# Antibody Fv designs against a Hymenobacter phytase-like domain-containing protein

Target sequence: MNGIEFHPDGYLLVAKTDDGSLFKVPLNAPATFTKIATSQNLVGIDGLSLQDVSTLYAVTNSQSKVYRLATTNAFADVAVTGTFETLPQFPTTLARRNDSETYVLYSNLDKLQAQTTPPVSAYTIIKLKFK

Starting Fv, with the heavy (HC) and light (LC) chains each numbered sequentially: VH: QVQLQQPGAELVKPGASVKLSCKASGYTSIWVFMHWVKQRPGRGLEWIGRIYVEKGFIKYNEKFKSKATLTVDKPSSTAYMQLSSLTSEDSAVYYCARQEFGLYTQEMYWGQGTTLTVSS VL: QAVVTQESALTTSPGETVTLTCRSSTGAIIEDTNVNWVQEKPDHLFTGLIGGITYRLPGVPARFSGSLIGDKAALTITGAQTEDEAIYFCALLIDSVWVFGGGTKLTVL

Predicted structure:
Amino acid sequence: MNGIEFHPDGYLLVAKTDDGSLFKVPLNAPATFTKIATSQNLVGIDGLSLQDVSTLYAVTNSQSKVYRLATTNAFADVAVTGTFETLPQFPTTLARRNDSETYVLYSNLDKLQAQTTPPVSAYTIIKLKFK
Amino acid sequence: QVQLQQPGAELVKPGASVKLSCKASGYTSIWVFMHWVKQRPGRGLEWIGRIYVEKGFIKYNEKFKSKATLTVDKPSSTAYMQLSSLTSEDSAVYYCARQEFGLYTQEMYWGQGTTLTVSS
Amino acid sequence: QAVVTQESALTTSPGETVTLTCRSSTGAIIEDTNVNWVQEKPDHLFTGLIGGITYRLPGVPARFSGSLIGDKAALTITGAQTEDEAIYFCALLIDSVWVFGGGTKLTVL
Repeated sequence: MNGIEFHPDGYLLVAKTDDGSLFKVPLNAPATFTKIATSQNLVGIDGLSLQDVSTLYAVTNSQSKVYRLATTNAFADVAVTGTFETLPQFPTTLARRNDSETYVLYSNLDKLQAQTTPPVSAYTIIKLKFK
Repeated sequence: QVQLQQPGAELVKPGASVKLSCKASGYTSIWVFMHWVKQRPGRGLEWIGRIYVEKGFIKYNEKFKSKATLTVDKPSSTAYMQLSSLTSEDSAVYYCARQEFGLYTQEMYWGQGTTLTVSS
Repeated sequence: QAVVTQESALTTSPGETVTLTCRSSTGAIIEDTNVNWVQEKPDHLFTGLIGGITYRLPGVPARFSGSLIGDKAALTITGAQTEDEAIYFCALLIDSVWVFGGGTKLTVL
């Protein structure tokens, strides 16, 4: 599990990168966690950023995309409402500047996971624009 | 040790606005809300709203949505509530309460309250 | 509009066990429901006791415990003391809104 985002209603949104699962984890009763239903393949899901109580940005590093996900039922499920393609970069996380400006970071994690020599140390920052 | 400092009293005239402060110290958690609560004799506790300190997300009780405005100043660890168009119905004790979340944990710390008097 | 219901008053004696309850008009209180119990003593002194269903805040005496009893949240004082005479509020998060109960006045005599 790589991405974690706190929701103001007292639960975590948690990403499982390898199978693309997304979970709702109540902080006072984590064992009662539920899988968030979606029809979208989110394999490679990593960084999460809650934009408001019903809108979540999700980085999918292996897909080179950021998804905008929306819920109408308190994250019982989510639907894709937008995408941003990050090719050829391997995106890992998001940084929010304000309500309308979100940036994606490229950490070159794929090179680091391959343990290349010398180690990867460069980062790239790009402003999101959803299609 | 979490501590919340509020002014003890405010005296204001009807029609004016007031900005109540709540300064927090003692903790560095980021999963934090500041709540505001109104207490009048015989009326129990009324939740006014809360602000998520990290992202500034606010939820108001609908009853107070046109009355109260919540803000935070993160560098000073100070939360504010502005009350507008004051009437005698706004005379009450107003508390801030800091809610801190962690895994399996949820803590709530209360200020000592500000007594607001609106002279009619 | 959701309503949170508590006993208006309870009386107990030093050394006895007393249980206060908290019920929601909108449905059962369950394991993941966000519940807060707070004590009010004279001079408007509010002290948080329990967060979530069972988490006792640091510094709160061990005689205070939170639980679920049926579809209600409960605050139990095991071995009540005279200093526990206070008003006890529960608050529930219902549809992203915090709702306070009317409070239970506990008398210890």

All structures and binding changes here are computed from modelled interfaces, not measured.

## 1. HC Tyr52 and LC Ser96

The edits are HC tyrosine 52 to tryptophan and LC serine 96 to tyrosine. Tyr52 rests against target Phe6, and Ser96 hydrogen-bonds to target Asp9. The pair likely makes the binder looser than the starting design. The complex cannot be modelled reliably; either larger side chain may crowd the interface.

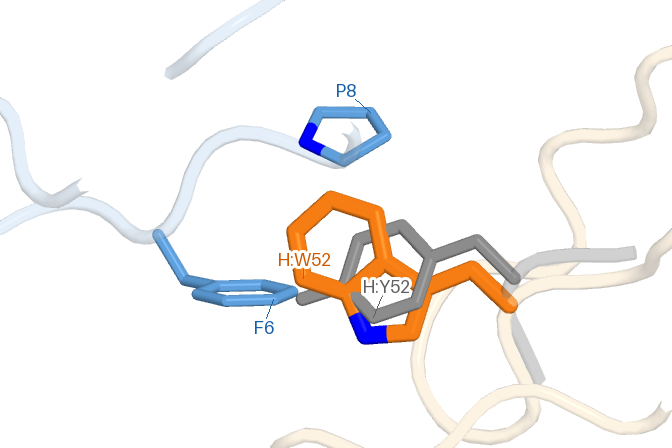
HC tyrosine 52 to tryptophan near target Phe6 and Pro8, with the old side chain gray, the new one orange and target residues blue. Each close-up shows one of several predicted models, with close polar atoms joined by dashes; the text follows the consensus of the predictions, so the two can differ.

## 2. HC Ser29 and LC Asp32

The edits are HC serine 29 to glycine and LC aspartate 32 to serine. Ser29 has no stable target contact, while Asp32 lies against target Pro26. Should the binder carry both, its predicted affinity rises sharply, and this design becomes the current lead. Ser32 still meets Pro26, Gly29 stays clear, and LC Glu31 leaves target Thr32. The contacts do not explain the gain, though removing a charge beside nonpolar Pro26 may help.

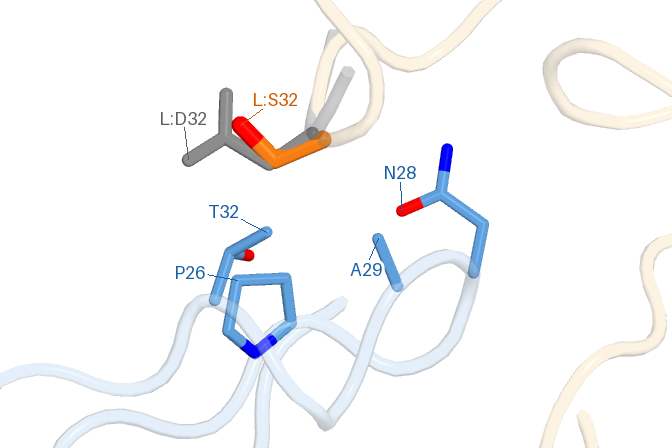
LC aspartate 32 to serine near target Pro26, Asn28, Ala29 and Thr32.

## 3. HC Gln99 and LC Thr33

The edits are HC glutamine 99 to glutamate and LC threonine 33 to aspartate. Gln99 makes no lasting contact, and the Thr33 backbone hydrogen-bonds to target Asn28. This variant's computed affinity is lower than the current lead's. The contacts are unchanged, so the added negative charge is only a possible cause.

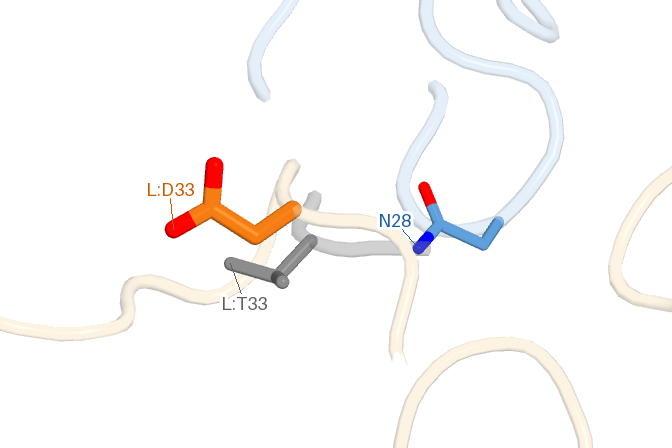
LC threonine 33 to aspartate near target Asn28.

## 4. HC Tyr52

The edit is HC tyrosine 52 to isoleucine, replacing the CDR-H2 ring that meets target Phe6. The predicted effect is weaker binding. Ile52 contacts target Pro8 instead, HC Phe57 loses target Leu50, and the LC Ser32 backbone gains a hydrogen bond to target Asn28. Branching close to the backbone may leave isoleucine poorly shaped to reach Phe6.

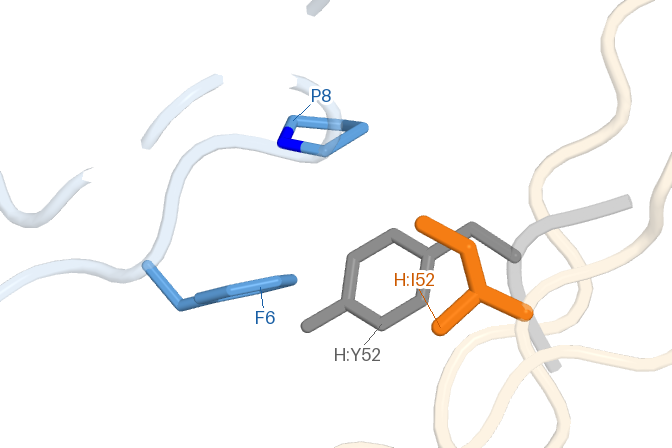
HC tyrosine 52 to isoleucine near target Phe6 and Pro8.

## 5. HC Ile30 and LC Thr33

The edits are HC isoleucine 30 to proline and LC threonine 33 to aspartate. Ile30 sits outside the interface, and Thr33 holds target Asn28 through its backbone. Carrying both, the binder is expected to attach about as firmly as the current lead, which stands. The Asn28 bond persists, presumably because it needs no particular side chain. Asp33 looks tolerable, casting suspicion on HC Glu99 in design 3.

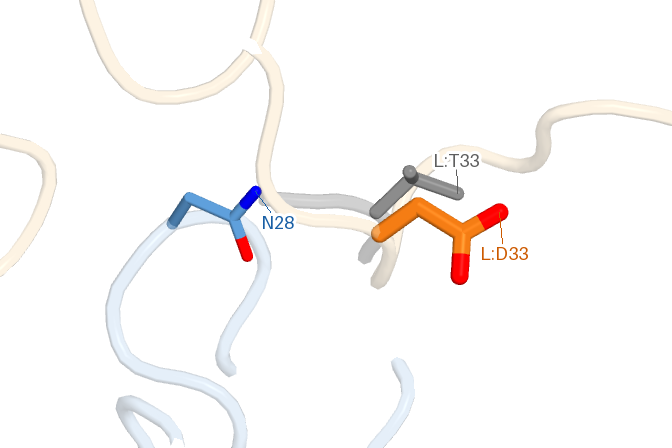
LC threonine 33 to aspartate beside target Asn28.

## 6. LC Gly52

The edit is LC glycine 52 to leucine, at a CDR-L2 position that only grazes target Asn28. It likely makes the binder much looser than the current lead. Leu52 presses against Asn28 and HC Tyr52 gains target Pro8, but HC Phe101 loses target Phe6 and Gly10, and LC Ser32 loses target Pro26. The added bulk probably wedges the partners apart.

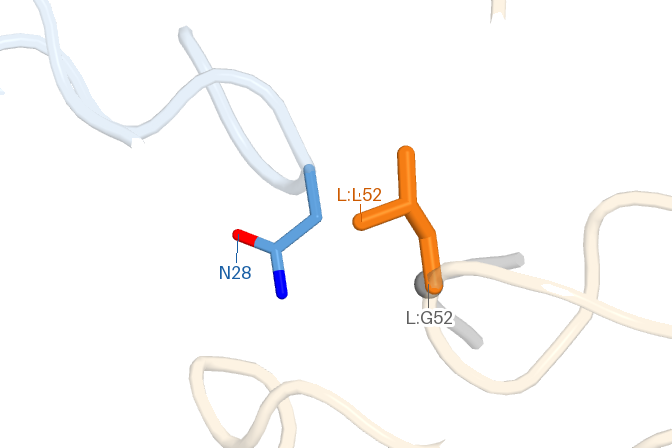
LC glycine 52 to leucine near target Asn28.

## 7. HC Ile30, LC Thr33 and LC Asn34

The edits are HC isoleucine 30 to proline, LC threonine 33 to aspartate and LC asparagine 34 to isoleucine. The first two repeat design 5, and Asn34 hydrogen-bonds to the backbone of target Asp9. With all three, predicted affinity holds about steady, and none is kept. Ile34 loses that bond and only brushes target Asp9, Gly10 and Asn28. Comparison with design 5 suggests the bond is dispensable.

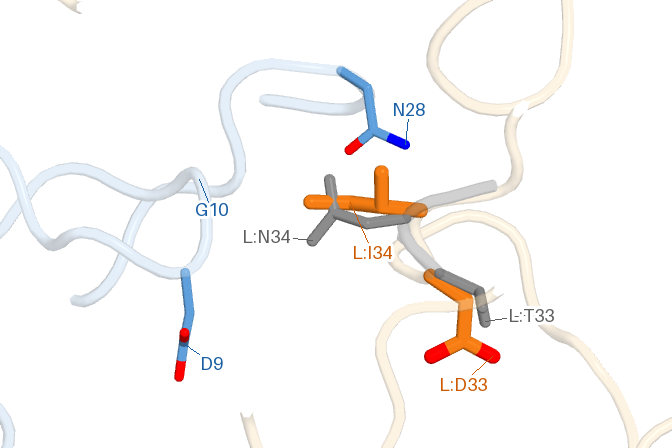
LC asparagine 34 to isoleucine and threonine 33 to aspartate near target Asp9, Gly10 and Asn28, with the old binder laid onto the new pose.

## 8. HC Phe57, LC Thr33 and LC Asn34

The edits are HC phenylalanine 57 to isoleucine, LC threonine 33 to aspartate and LC asparagine 34 to isoleucine. Phe57 covers target Leu50, Gln51, Asp52 and Arg96, while the LC residues bond to target Asn28 and Asp9. Computed affinity is far lower than the current lead's, and no dependable binding pose emerges. Since design 7 tolerates both LC edits, losing the broad aromatic face is the likeliest cause.

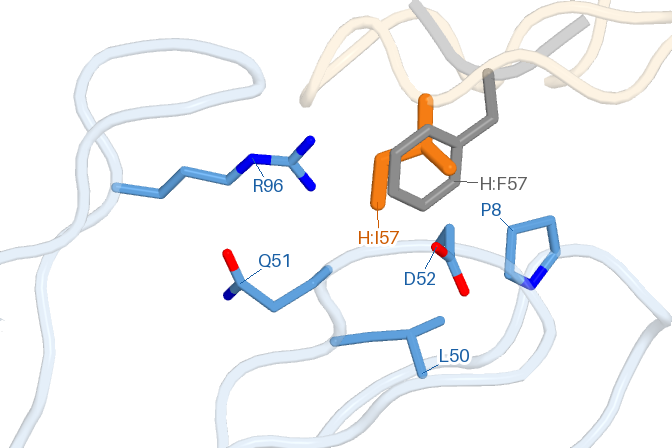
HC phenylalanine 57 to isoleucine near target Pro8, Leu50, Gln51, Asp52 and Arg96.

## 9. HC Gln99 and LC Ser32

The edits are HC glutamine 99 to glutamate, away from the target contacts, and LC serine 32 to aspartate, against target Pro26. The expected effect is weaker binding. Asp32 keeps Pro26, and LC Glu31 regains target Thr32. The loss fits designs 2 and 3, but either new charge could be responsible.

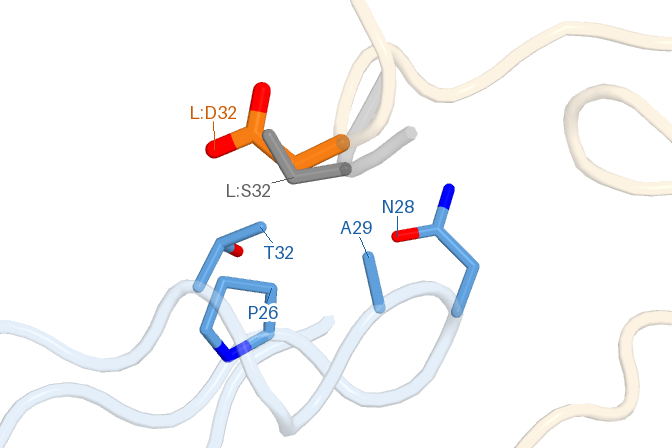
LC serine 32 to aspartate near target Pro26, Asn28, Ala29 and Thr32.

## 10. HC Phe101 and LC Leu93

The edits are HC phenylalanine 101 to glutamate and LC leucine 93 to isoleucine. Phe101 contacts target Phe6, Gly10 and Leu27, and Leu93 contacts target Asp9. The binder is predicted to attach about as firmly, so the current lead stands. Glu101 retains Phe6 and Leu27, Ile93 leaves Asp9, and LC residues 32 to 34 lose their previous contacts. New ones may compensate: HC Tyr52, HC Lys55 and LC Ser32 reach target Pro8, Ser49 and Asn28, respectively.

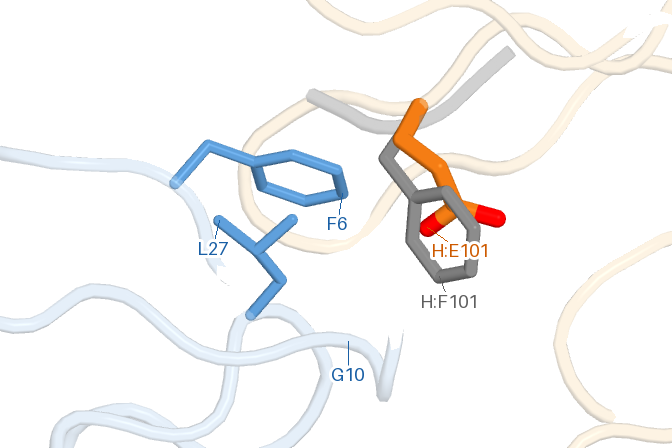
HC phenylalanine 101 to glutamate near target Phe6, Gly10 and Leu27.

## 11. HC Arg50, Phe101 and Tyr104

The HC edits are arginine 50 to lysine, phenylalanine 101 to tyrosine and tyrosine 104 to glutamine. Arg50 lies against target Pro8, hydrogen-bonds to its backbone and forms a salt bridge with target Asp9. Phe101 meets target Phe6, Gly10 and Leu27, while Tyr104 touches target Pro30 and pairs backbones with Leu27. Together the edits likely make the binder looser. Only the packing of residue 50 against Pro8 disappears, and no single edit can be blamed.

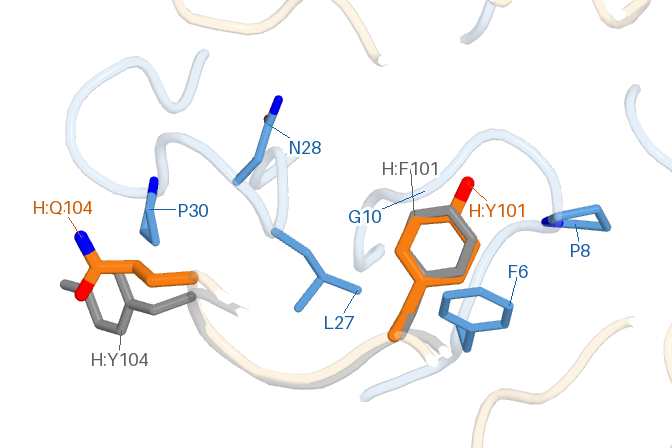
HC phenylalanine 101 to tyrosine and tyrosine 104 to glutamine near target Phe6, Gly10, Leu27 and Pro30.

## 12. HC Tyr52

The edit is HC tyrosine 52 to leucine, again opposite target Phe6. Should the binder carry it, predicted affinity holds about steady, and tyrosine stays. Unlike isoleucine, leucine keeps the Phe6 contact, suggesting that nonpolar reach matters more here than an aromatic ring.

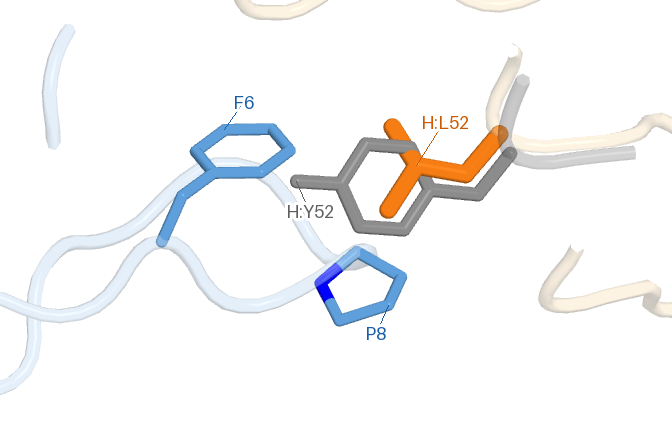
HC tyrosine 52 to leucine near target Phe6 and Pro8.

## 13. HC Glu100

The edit is HC glutamate 100 to isoleucine, at a CDR-H3 position without persistent target contact. The variant's computed affinity is higher, and it becomes the current lead. Ile100 also stays clear of the target, so the benefit is presumably indirect, perhaps through loop shape or removal of charge.

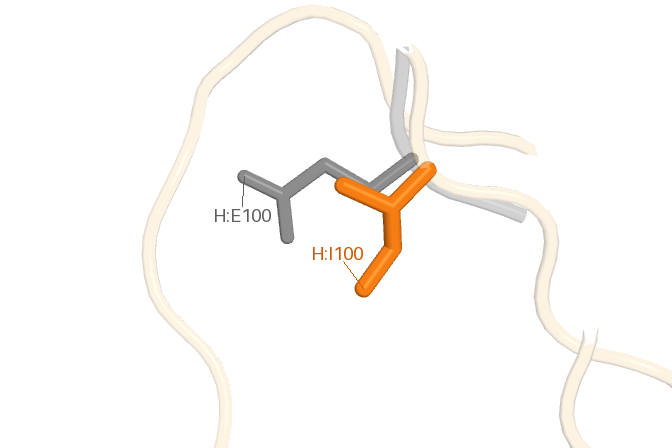
HC glutamate 100 to isoleucine, with no target residue close enough to draw.

## 14. HC Phe33, Val53 and Gly56

The HC edits are phenylalanine 33 to asparagine, valine 53 to isoleucine and glycine 56 to aspartate. Only Phe33 consistently touches the target, at Phe6 and Pro8. The predicted effect is stronger binding, and all three enter the current lead. Asn33 hydrogen-bonds to the Pro8 backbone, while Ile53 and Asp56 make no stable contact. HC Tyr52, Lys55 and Phe57 gain target Pro8, Ser49 and Val53, respectively. HC Arg50 loses its salt bridge to target Asp9, and Phe57 leaves target Arg96. CDR-H2 may settle into a better fit, but the edits' contributions cannot be separated.

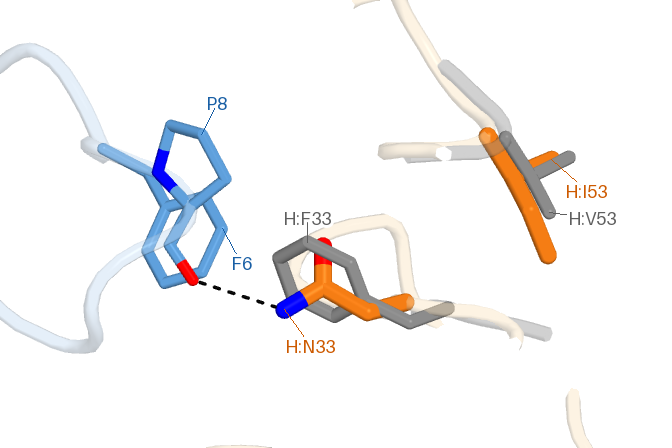
HC phenylalanine 33 to asparagine and valine 53 to isoleucine, with target Phe6 and Pro8.

## 15. HC Leu103

The edit is HC leucine 103 to isoleucine, where CDR-H3 rests on target Pro30. The binder is expected to attach about as firmly, and leucine stays. Ile103 only skims target Leu27 and Pro30, so close packing here probably contributes little.

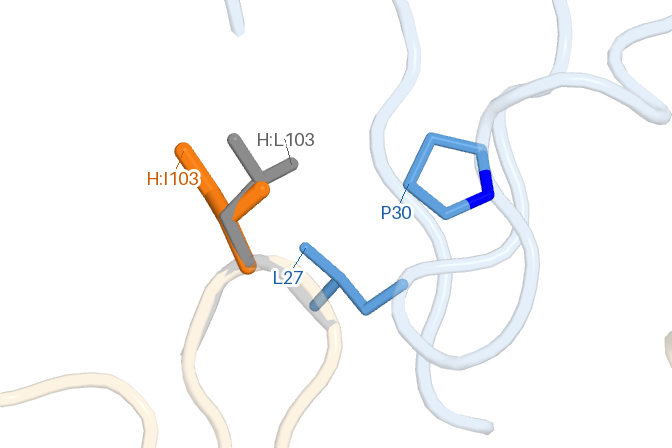
HC leucine 103 to isoleucine near target Leu27 and Pro30.

## 16. HC Tyr104, HC Met108 and LC Ile53

The edits are HC tyrosine 104 to glycine, HC methionine 108 to phenylalanine and LC isoleucine 53 to alanine. Tyr104 meets target Leu27 and Pro30, Met108 has no lasting contact, and Ile53 grazes target Asn28. The set likely makes the binder neither tighter nor looser, and is not kept. Phe108 and Ala53 stay clear of the target. Gly104 loses Pro30 but keeps the backbone bond to Leu27, which may matter more than the ring.

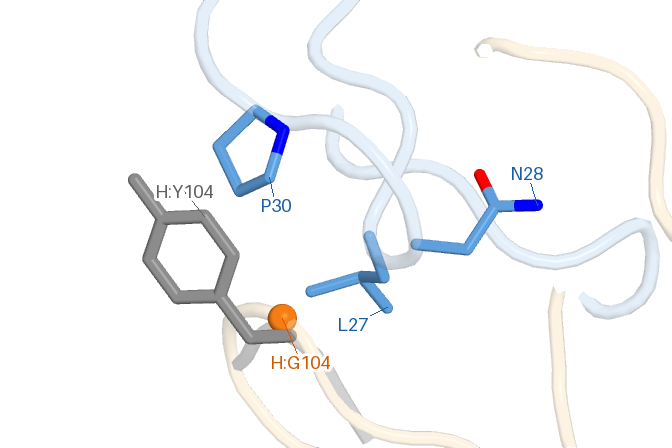
HC tyrosine 104 to glycine near target Leu27, Asn28 and Pro30.

## 17. HC Tyr52 and LC Ser32

The edits are HC tyrosine 52 to leucine and LC serine 32 to asparagine. Tyr52 now contacts target Phe6 and Pro8, and Ser32 contacts target Pro26. With both, predicted affinity holds about steady, leaving the current lead in place. All these contacts persist, and HC Asn33 also packs against Pro8. Asn32 touches and hydrogen-bonds to target Thr32, and its backbone bonds to target Asn28. The new bonds may merely replace bonds to water.

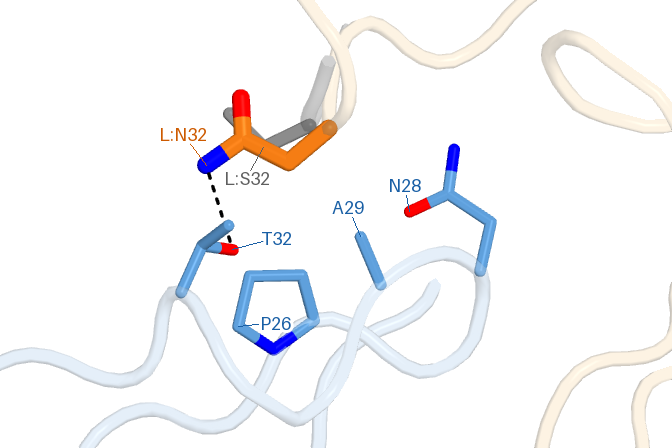
LC serine 32 to asparagine near target Pro26, Asn28, Ala29 and Thr32.

## Final design and target preferences

The best overall is design 14, which has a confidently modelled interface and is predicted to bind far more tightly than the start. It carries HC Gly29, Asn33, Ile53, Asp56 and Ile100, and LC Ser32.

Final sequence: VH: QVQLQQPGAELVKPGASVKLSCKASGYTGIWVNMHWVKQRPGRGLEWIGRIYIEKDFIKYNEKFKSKATLTVDKPSSTAYMQLSSLTSEDSAVYYCARQIFGLYTQEMYWGQGTTLTVSS VL: QAVVTQESALTTSPGETVTLTCRSSTGAIIESTNVNWVQEKPDHLFTGLIGGITYRLPGVPARFSGSLIGDKAALTITGAQTEDEAIYFCALLIDSVWVFGGGTKLTVL

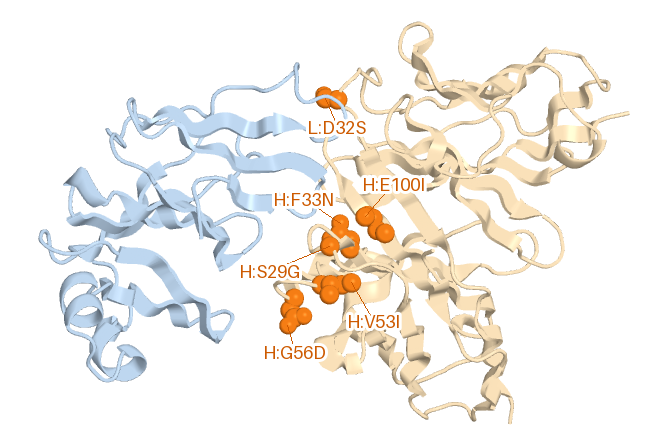
The final complex, with the target pale blue, the binder pale orange and side chains that differ from the start as orange spheres.

The predictions favor nonpolar cover for target Phe6 and Leu27, supplied by HC Trp31 and Phe101, with tyrosine or leucine at HC 52 reaching Phe6. They favor an aromatic face at HC 57 across target Pro8 and Leu50 to Val53. Polar contacts accompany this packing: HC Lys55 pairs with target Glu5, HC Asn33 bonds to the Pro8 backbone, and LC Ser96 bonds to target Asp9. The backbones of HC 104 and LC 33 hold target Leu27 and Asn28 with varied side chains.

The predictions also favor glycine at LC 52, a small neutral polar residue at LC 32 and isoleucine over glutamate at HC 100. They disfavor bulk at LC 52 and isoleucine at HC 52. On evidence from combined edits only, they also disfavor isoleucine at HC 57, glutamate at HC 99, aspartate at LC 32, and enlarging HC 52 and LC 96 together.